Interviewer: The target is a tetratricopeptide repeat protein from Methanosarcina.

Target sequence: MEKNPKRKTDRTAQKGLPEKVGKEGRKGKAAGKGIDKTRDTAHDRLSKALAAHEKALGKNPEDAAAWAGKAAVFLRHRMYRASLKAIEKALEIEPDDPGYLYEKSFVLLQLDREEDALQALDRLLEINPDSDKAWNLRTSVLCRLISTKKPLLPLKEPLPTTRSLQAPGMQKALCSLVWEVTKMQ

Starting binder: DDERNRLIDEFLEIVDRNQEEFQRQRAEYTELIAAAEAEEDDDDDPDDDPDDDEEDYENELFEEDFVLTDFLEFLRSARRILEDLREDQ

Modelled complex:
């Protein structure tokens, strides 16, 4: 029985779709009606989603959740620089929110800022060391650095994920594999 | 060389097992993402405006697919390296 929160997140999706309250039955019903051949519908959804959060910010500029909501909208539309600015505003208001730190890390990776992403993830894992999502994303950053760095860039130490007693065992094995293969070269 | 090749073969088995599992998980998320995109095209209900959980769900799917894609790319690189090292036999 896997007790890893990363596995719990994946296992929650294993038995059914990742749960969104009240939406499960509609996800199988999107045939026919929702097909829109123009990009005007996507722009309308972006504008509509942003407007709700901007209305909340007009009433309360210190609404961290509204800033994070804008960041999520920008992220979904691949507007990574705008997403980063919005999530950084949320973090100015709530600096230790694990969800905001996670989103910041993910957006930074989309901008090829791996070291900055690791800083936010390390802070997140200090606050919430049981976060499977954070361990998975951290492992992804490290795997990406190994895969895309000059093939012979020596790592100074074993990967941090392999040293952490709290990292999931599969991620430890994966990072250890790359470390050992790199040394064989 | 026999011990080195034996270790390489053990690592290749680990690569194969993880590749199969990650491919299975990614296929699941690919289907979930496609389903979510189809519902997004149909979702013009004004009453859905305050539903932050829907945005979180769609971003979660994207984030998990991103991570699995990185894992699979890494495994492809590791396999190539291991196979090249074994060919020195």
């Amino acid at each position: 029985m896997e007790k890893n929160p990363k596995r719990k997140t994946d296992r929650t999706a294993q038995k059914g779709l990742p749960e969104k309250v009240g939406k499960e039955g509609r996800k199988g019903k999107a045939a026919g009606k929702g097909i829109d051949k123009t990009r005007d519908t996507a722009h309308d959804r972006l504008s509509k989603a942003l407007a709700a959060h901007e209305k909340a910010l007009g009433k309360n500029p210190e609404d961290a959740a509204a800033w994070a909501g804008k960041a999520a909208v920008f992220l979904r539309h691949r507007m990574y620089r705008a997403s980063l600015k919005a999530i950084e505003k949320a973090l100015e208001i709530e600096p230790d929110d694990p969800g905001y730190l996670y989103e910041k890390s993910f957006v930074l990776l989309q901008l090829d800022r791996e070291e900055d992403a690791l800083q936010a993830l390390d802070r997140l894992l200090e606050i919430n060391p049981d976060s499977d999502k954070a361990w998975n994303l951290r492992t992804s950053v490290l795997c990406r650095l190994i895969s895309t760095k000059k093939p012979l860039l020596p790592l100074k130490e074993p990967l941090p994920t392999t040293r952490s007693l709290q990292a999931p065992g599969m991620q430890k094995a994966l990072c250890s594999l790359v470390w050992e293969v790199t040394k064989m070269q | 060389d026999d011990e080195r090749n034996r270790l390489i073969d053990e690592f290749l088995e680990i690569v194969d097992r993880n590749q199969e599992e990650f491919q299975r998980q990614r296929a699941e998320y690919t289907e979930l993402i496609a389903a979510a995109e189809a519902e997004e095209d149909d979702d013009d209900d004004p009453d859905d405006d305050p539903d932050d959980d829907e945005e979180d769900y769609e971003n979660e799917l994207f984030e998990e697919d991103f991570v699995l894609t990185d894992f699979l790319e890494f495994l492809r690189s590791a396999r190539r390296i291991l196979e090249d090292l074994r060919e020195d036999q």

Designer: Every structure and outcome here is a computed prediction, not a laboratory measurement.

Interviewer: The first round changes the binder's phenylalanine 22 to alanine and glutamate 54 to glutamine. Would that bind more weakly or more strongly?

Designer: More weakly, the prediction says. Phe22 rests against the target's Met170, and Glu54 against its Lys20. The variant has no reliable pose, so I can't separate losing the ring from losing the charge.

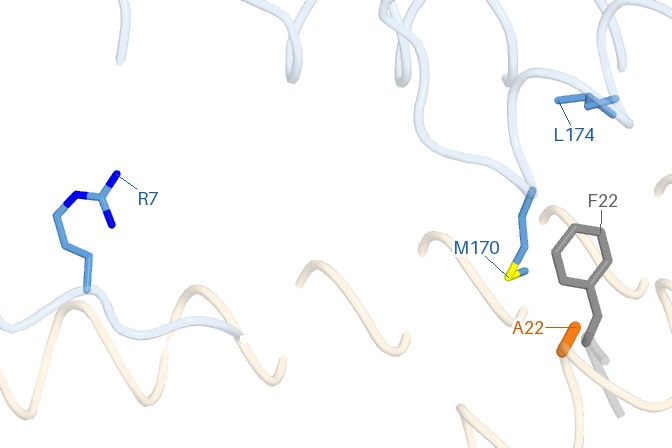
Phenylalanine 22 to alanine near the target's Met170 and Leu174, with the old side chain gray, the new one orange and target residues blue. The close-ups each come from a single predicted structure, whose polar contacts are dashed; a bond that most other predictions lack is treated as absent in the text.

Interviewer: Is binding diminished by valine 67 to tyrosine with phenylalanine 74 to tyrosine?

Designer: Yes, greatly, as predicted. In the binder's second helix, Val67 meets the target's Leu137 and Ser140, while Phe74 lies against its Cys143, Ile146, Leu174 and Val178. No dependable pose emerges. Extra bulk and hydroxyl groups may suit these largely nonpolar sites poorly.

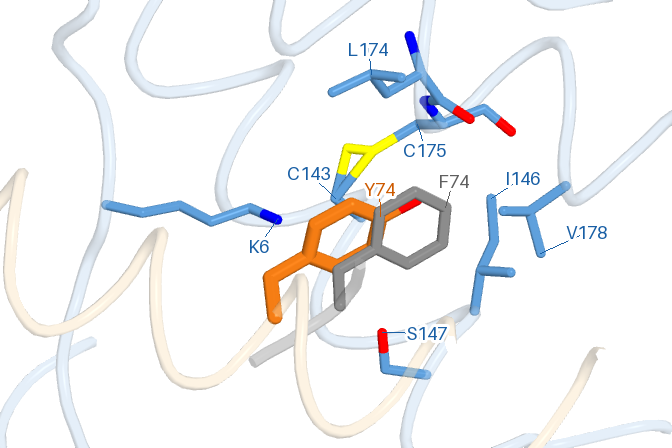
Phenylalanine 74 to tyrosine, with the target's Cys143, Ile146, Leu174 and Val178.

Interviewer: What would you expect from glutamate 39 to aspartate with phenylalanine 74 to leucine?

Designer: Expect roughly unchanged binding. Position 39 makes no lasting contact either way. Leu74 keeps only the target's Cys143, while the binder's Phe71 picks up its Asn136 in a shifted pose. A smaller hydrophobic residue seems tolerable, and the starting design remains the current lead.

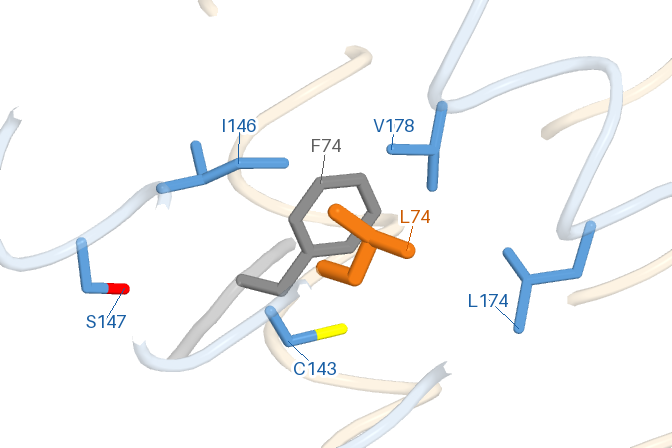
Phenylalanine 74 to leucine, with the target's Cys143, Ile146, Leu174 and Val178.

Interviewer: Would glutamate 10 to glycine bind more weakly or more strongly than the current lead?

Designer: More strongly, by prediction, so it becomes the current lead. Neither residue at this first-helix position holds on to the target. The pose moves and the binder's Leu82 leaves the target's Val181, so the contacts don't explain the gain.

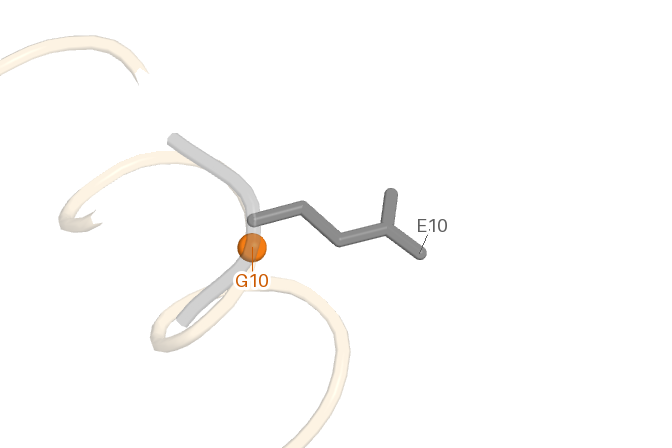
Glutamate 10 to glycine, with no target residue near enough to draw.

Interviewer: Is binding diminished by glutamate 21 to glycine with glutamate 40 to aspartate?

Designer: Yes, it is predicted to fall. Position 21 has no steady partner before or after. Glu40 forms salt bridges with the target's Arg45 and Arg76, which the shorter Asp40 only grazes, and the binder's Phe71 loses the target's Cys143. Reach may matter in this pose, but neither substitution is isolated.

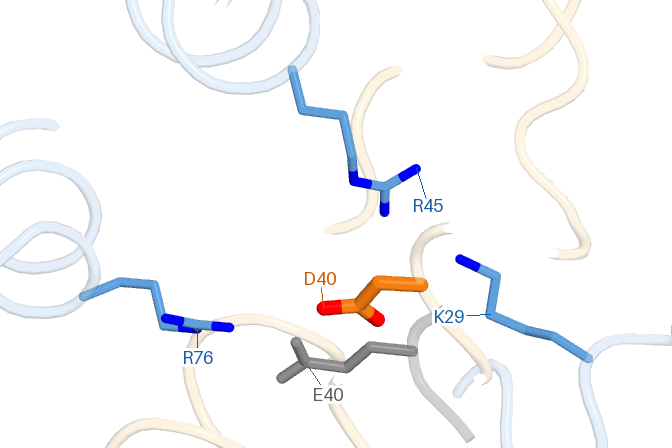
Glutamate 40 to aspartate, with the target's Lys29, Arg45 and Arg76.

Interviewer: What would you expect from phenylalanine 11 to lysine with valine 67 to isoleucine?

Designer: Expect stronger binding, and both carry forward. Phe11 lies against the target's Glu180 and Met184; Lys11 gives up the methionine but forms a salt bridge with the glutamate. Ile67 keeps the target's Leu137 and Ser140 while dropping Asn136. The binder's Asn59 also gains the target's Arg76, and its Glu63 loses a bridge to the target's Lys133. The new charge pair plausibly helps, though the credit can't be divided.

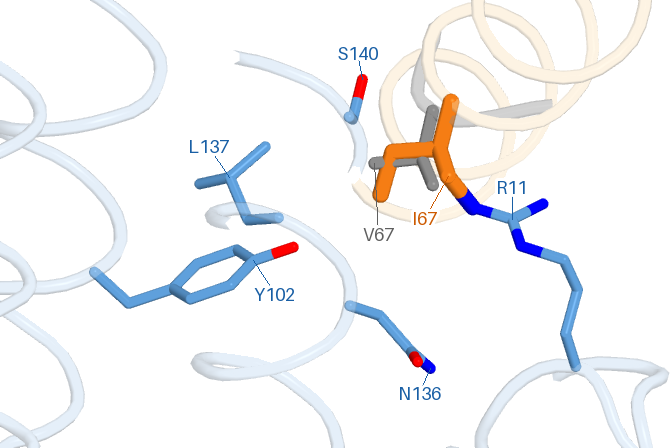
Valine 67 to isoleucine, with the target's Asn136, Leu137 and Ser140.

Interviewer: Would asparagine 18 to leucine with glutamate 21 to glycine weaken binding or strengthen it?

Designer: The prediction is stronger, and this is now the current lead. Asn18 touches only the target's Met170, whereas Leu18 also reaches its Ala173 and Leu174. Gly21 nearly gives up the contact Glu21 has with that methionine. Leucine probably suits this greasy patch better than an amide, although the substitutions arrive together.

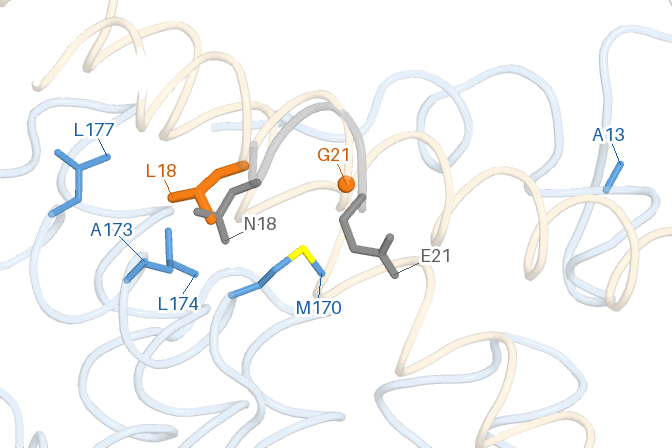
Asparagine 18 to leucine and glutamate 21 to glycine, with the target's Met170, Ala173 and Leu174.

Interviewer: Is binding diminished by glutamate 60 to proline with phenylalanine 74 to tryptophan?

Designer: Yes, the predicted drop is large. Trp74 keeps the target's Leu174, Leu177, Val178 and Val181, but loses Cys143, Ile146 and a backbone hydrogen bond to Ser147. Position 60 has no steady contact either way, yet proline can disrupt a helix, and the neighboring Asn59 loses its hydrogen bond to the target's Ala72. Either substitution could be responsible.

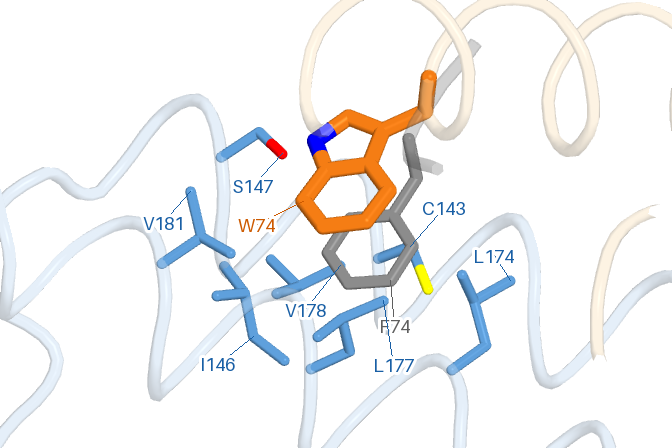
Phenylalanine 74 to tryptophan, with the target's Cys143, Ile146, Leu174 and Val178.

Interviewer: What would you expect from glutamate 40 to tyrosine with proline 46 to glutamate?

Designer: Expect about the same binding, so neither is kept. Tyr40 abandons the salt bridge to the target's Arg76. In the binder's loop, Glu46 just brushes the target's Lys48, where proline has no steady contact. The bridge looks dispensable here.

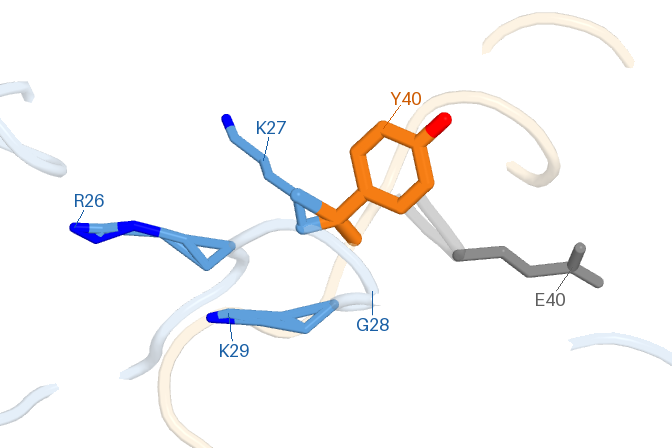
Glutamate 40 to tyrosine near the target's Arg26, Lys27 and Lys29, with the old binder laid onto the new pose.

Interviewer: Would glutamate 40 to tyrosine with glutamate 60 to aspartate bind more weakly or more strongly?

Designer: Probably neither; the predictions are roughly equal. Tyr40 again loses the target's Arg76 and merely skims its Arg45. Asp60 gains only a faint touch on the target's Lys8. That supports the inference that position 40's bridge is optional.

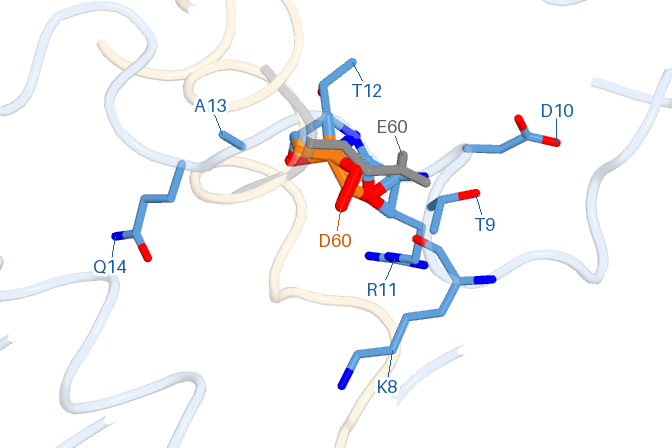
Glutamate 60 to aspartate, with the target's Lys8, Thr9 and Arg11.

Interviewer: Is binding diminished by glutamate 63 to valine with phenylalanine 74 to histidine?

Designer: No, it is predicted to hold level, and the current lead stays. Val63 keeps the target's Phe106 and adds its Tyr102. His74 retains the target's Cys143 and Val178 and meets Arg144, but loses the rest of phenylalanine's contacts. Gains elsewhere, such as the binder's Leu75 against the target's Leu174, may compensate.

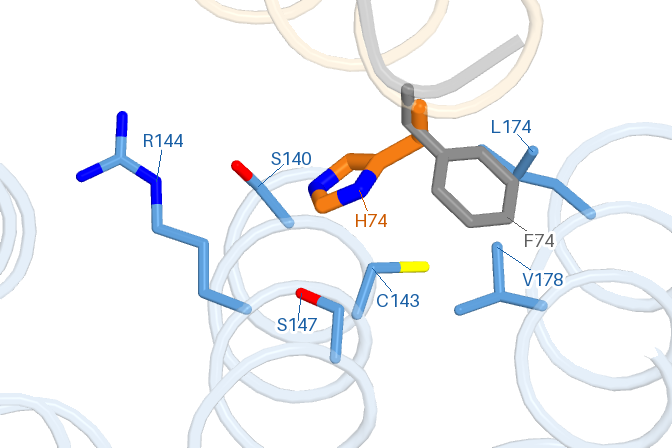
Phenylalanine 74 to histidine near the target's Cys143, Arg144 and Val178, with the old binder laid onto the new pose.

Interviewer: What would you expect from leucine 18 to isoleucine with phenylalanine 74 to tyrosine?

Designer: Expect much weaker binding. Ile18 holds the target's Ala173 but loses Met170 and Leu174. Tyr74 leaves most of the hydrophobic patch, lying against the target's Cys143, Arg144 and Ser147 and hydrogen bonding to the Arg144 backbone. Since leucine and histidine are tolerated, position 74 may have a size limit, though every variant there includes another substitution.

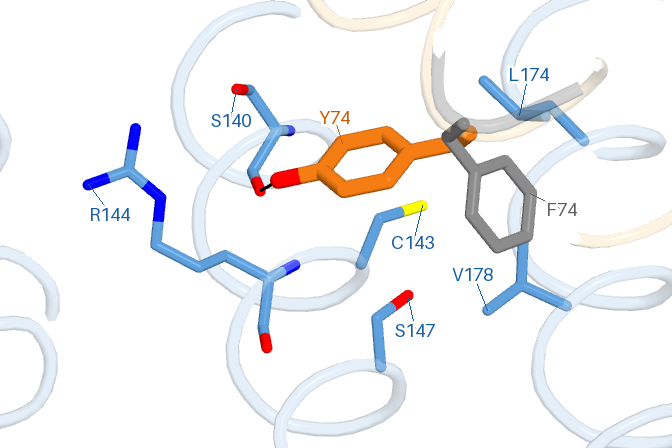
Phenylalanine 74 to tyrosine near the target's Cys143, Arg144 and Ser147, with the old binder laid onto the new pose.

Interviewer: Would glutamate 37 to methionine with isoleucine 81 to serine weaken binding or strengthen it?

Designer: Weaken it, according to the prediction. Position 37 has no steady partner in either form. Ile81 rests on the target's Met184 and Gln185, and the small, polar Ser81 holds neither. That lost packing is a plausible cause, though distant contacts also slip as the pose moves.

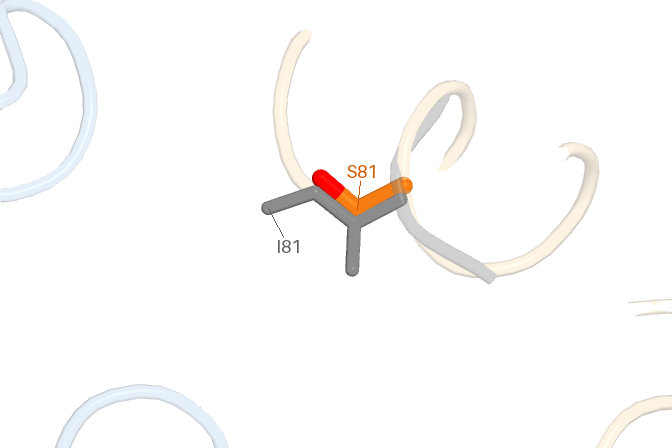
Isoleucine 81 to serine, with the old binder laid onto the new pose and no target residue near enough to draw.

Interviewer: Is binding diminished by glutamate 58 to alanine with glutamate 73 to arginine?

Designer: No, predicted binding is about equal, and neither is kept. Ala58 still touches the target's Arg76, without the salt bridge. Arg73 trades a backbone hydrogen bond to the target's Ser147 for packing and brings positive charge near its Arg144. Both look unfavorable, so the contacts don't explain this tolerance.

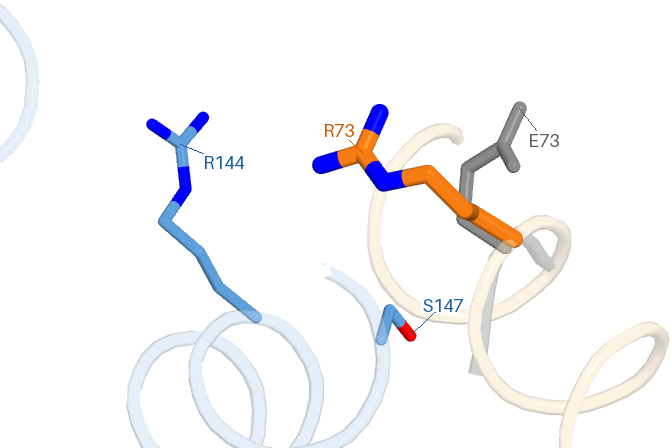
Glutamate 73 to arginine near the target's Arg144 and Ser147, with the old binder laid onto the new pose.

Interviewer: What would you expect from glutamate 40 to aspartate with glutamate 55 to isoleucine?

Designer: Expect stronger binding, making this the current lead. Asp40 keeps the bridge to the target's Arg76 this time. Ile55 covers the target's Ala72 as well as Val73, which Glu55 already touches. As the pose shifts, the binder's Tyr29 gains the target's Leu17 and Pro18, and its Tyr57 gains that proline too. Isoleucine likely suits those nonpolar neighbors, but its effect isn't isolated.

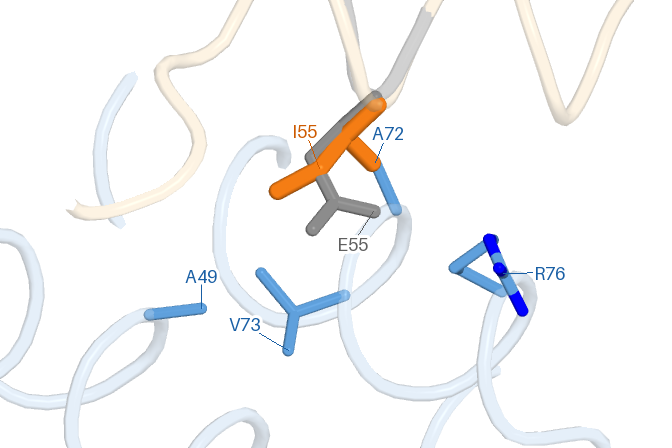
Glutamate 55 to isoleucine near the target's Ala72, Val73 and Arg76, with the old binder laid onto the new pose.

Interviewer: Would asparagine 59 to glutamine bind more weakly or more strongly?

Designer: More weakly, the prediction says. Asn59 hydrogen bonds to the backbone of the target's Ala72 and Arg76 and nestles against Leu75 and Arg76. Gln59 loses those bonds and hardly makes contact, while the binder's Tyr29 and Asp40 lose their partners. An extra methylene apparently puts the amide out of position.

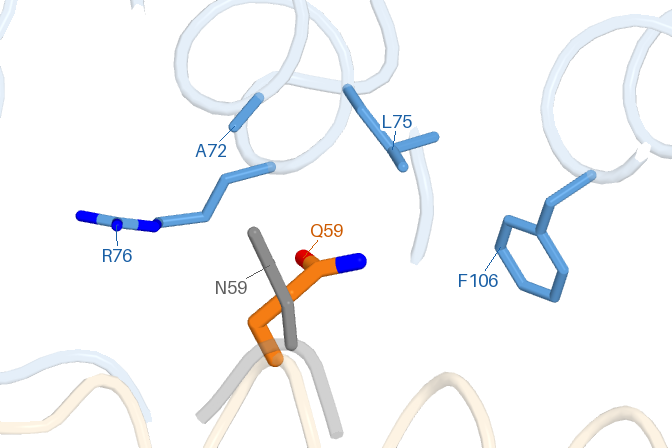
Asparagine 59 to glutamine, with the target's Ala72, Leu75 and Arg76.

Interviewer: Which design comes out best?

Designer: The one carrying Gly10, Lys11, Leu18, Gly21, Asp40, Ile55 and Ile67. It is predicted to bind far better than the start, with a confidently modelled interface.

Its sequence: DDERNRLIDGKLEIVDRLQEGFQRQRAEYTELIAAAEAEDDDDDDPDDDPDDDEIDYENELFEEDFILTDFLEFLRSARRILEDLREDQ

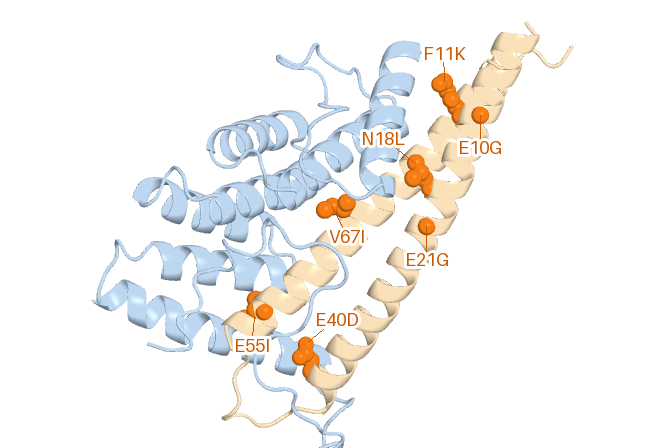
The whole final complex, with the target pale blue, the binder pale orange and side chains that differ from the start as orange spheres.

Interviewer: What does this target want from a binder?

Designer: The predictions favor hydrophobic coverage: binder Leu18 and Phe22 on the target's Met170 and Leu174, Phe71 and Phe74 around its Cys143 and Leu174, Ile67 on its Leu137, and Ile55 on its Ala72 and Val73. The binder's Phe62 and Phe66 cover the target's Phe106, though neither is varied.

They also favor well-placed polar groups: asparagine at binder position 59 for the target's backbone, lysine at 11 facing its Glu180, and the unvaried Asp70 facing its Arg144. The bridges from positions 40 and 58 appear less essential.

They disfavor glutamine at 59. Less certainly, because those substitutions come paired, they disfavor rings larger than phenylalanine at 74, isoleucine at 18, proline at 60, tyrosine at 67, and shrinking the hydrophobic side chains at 22 and 81.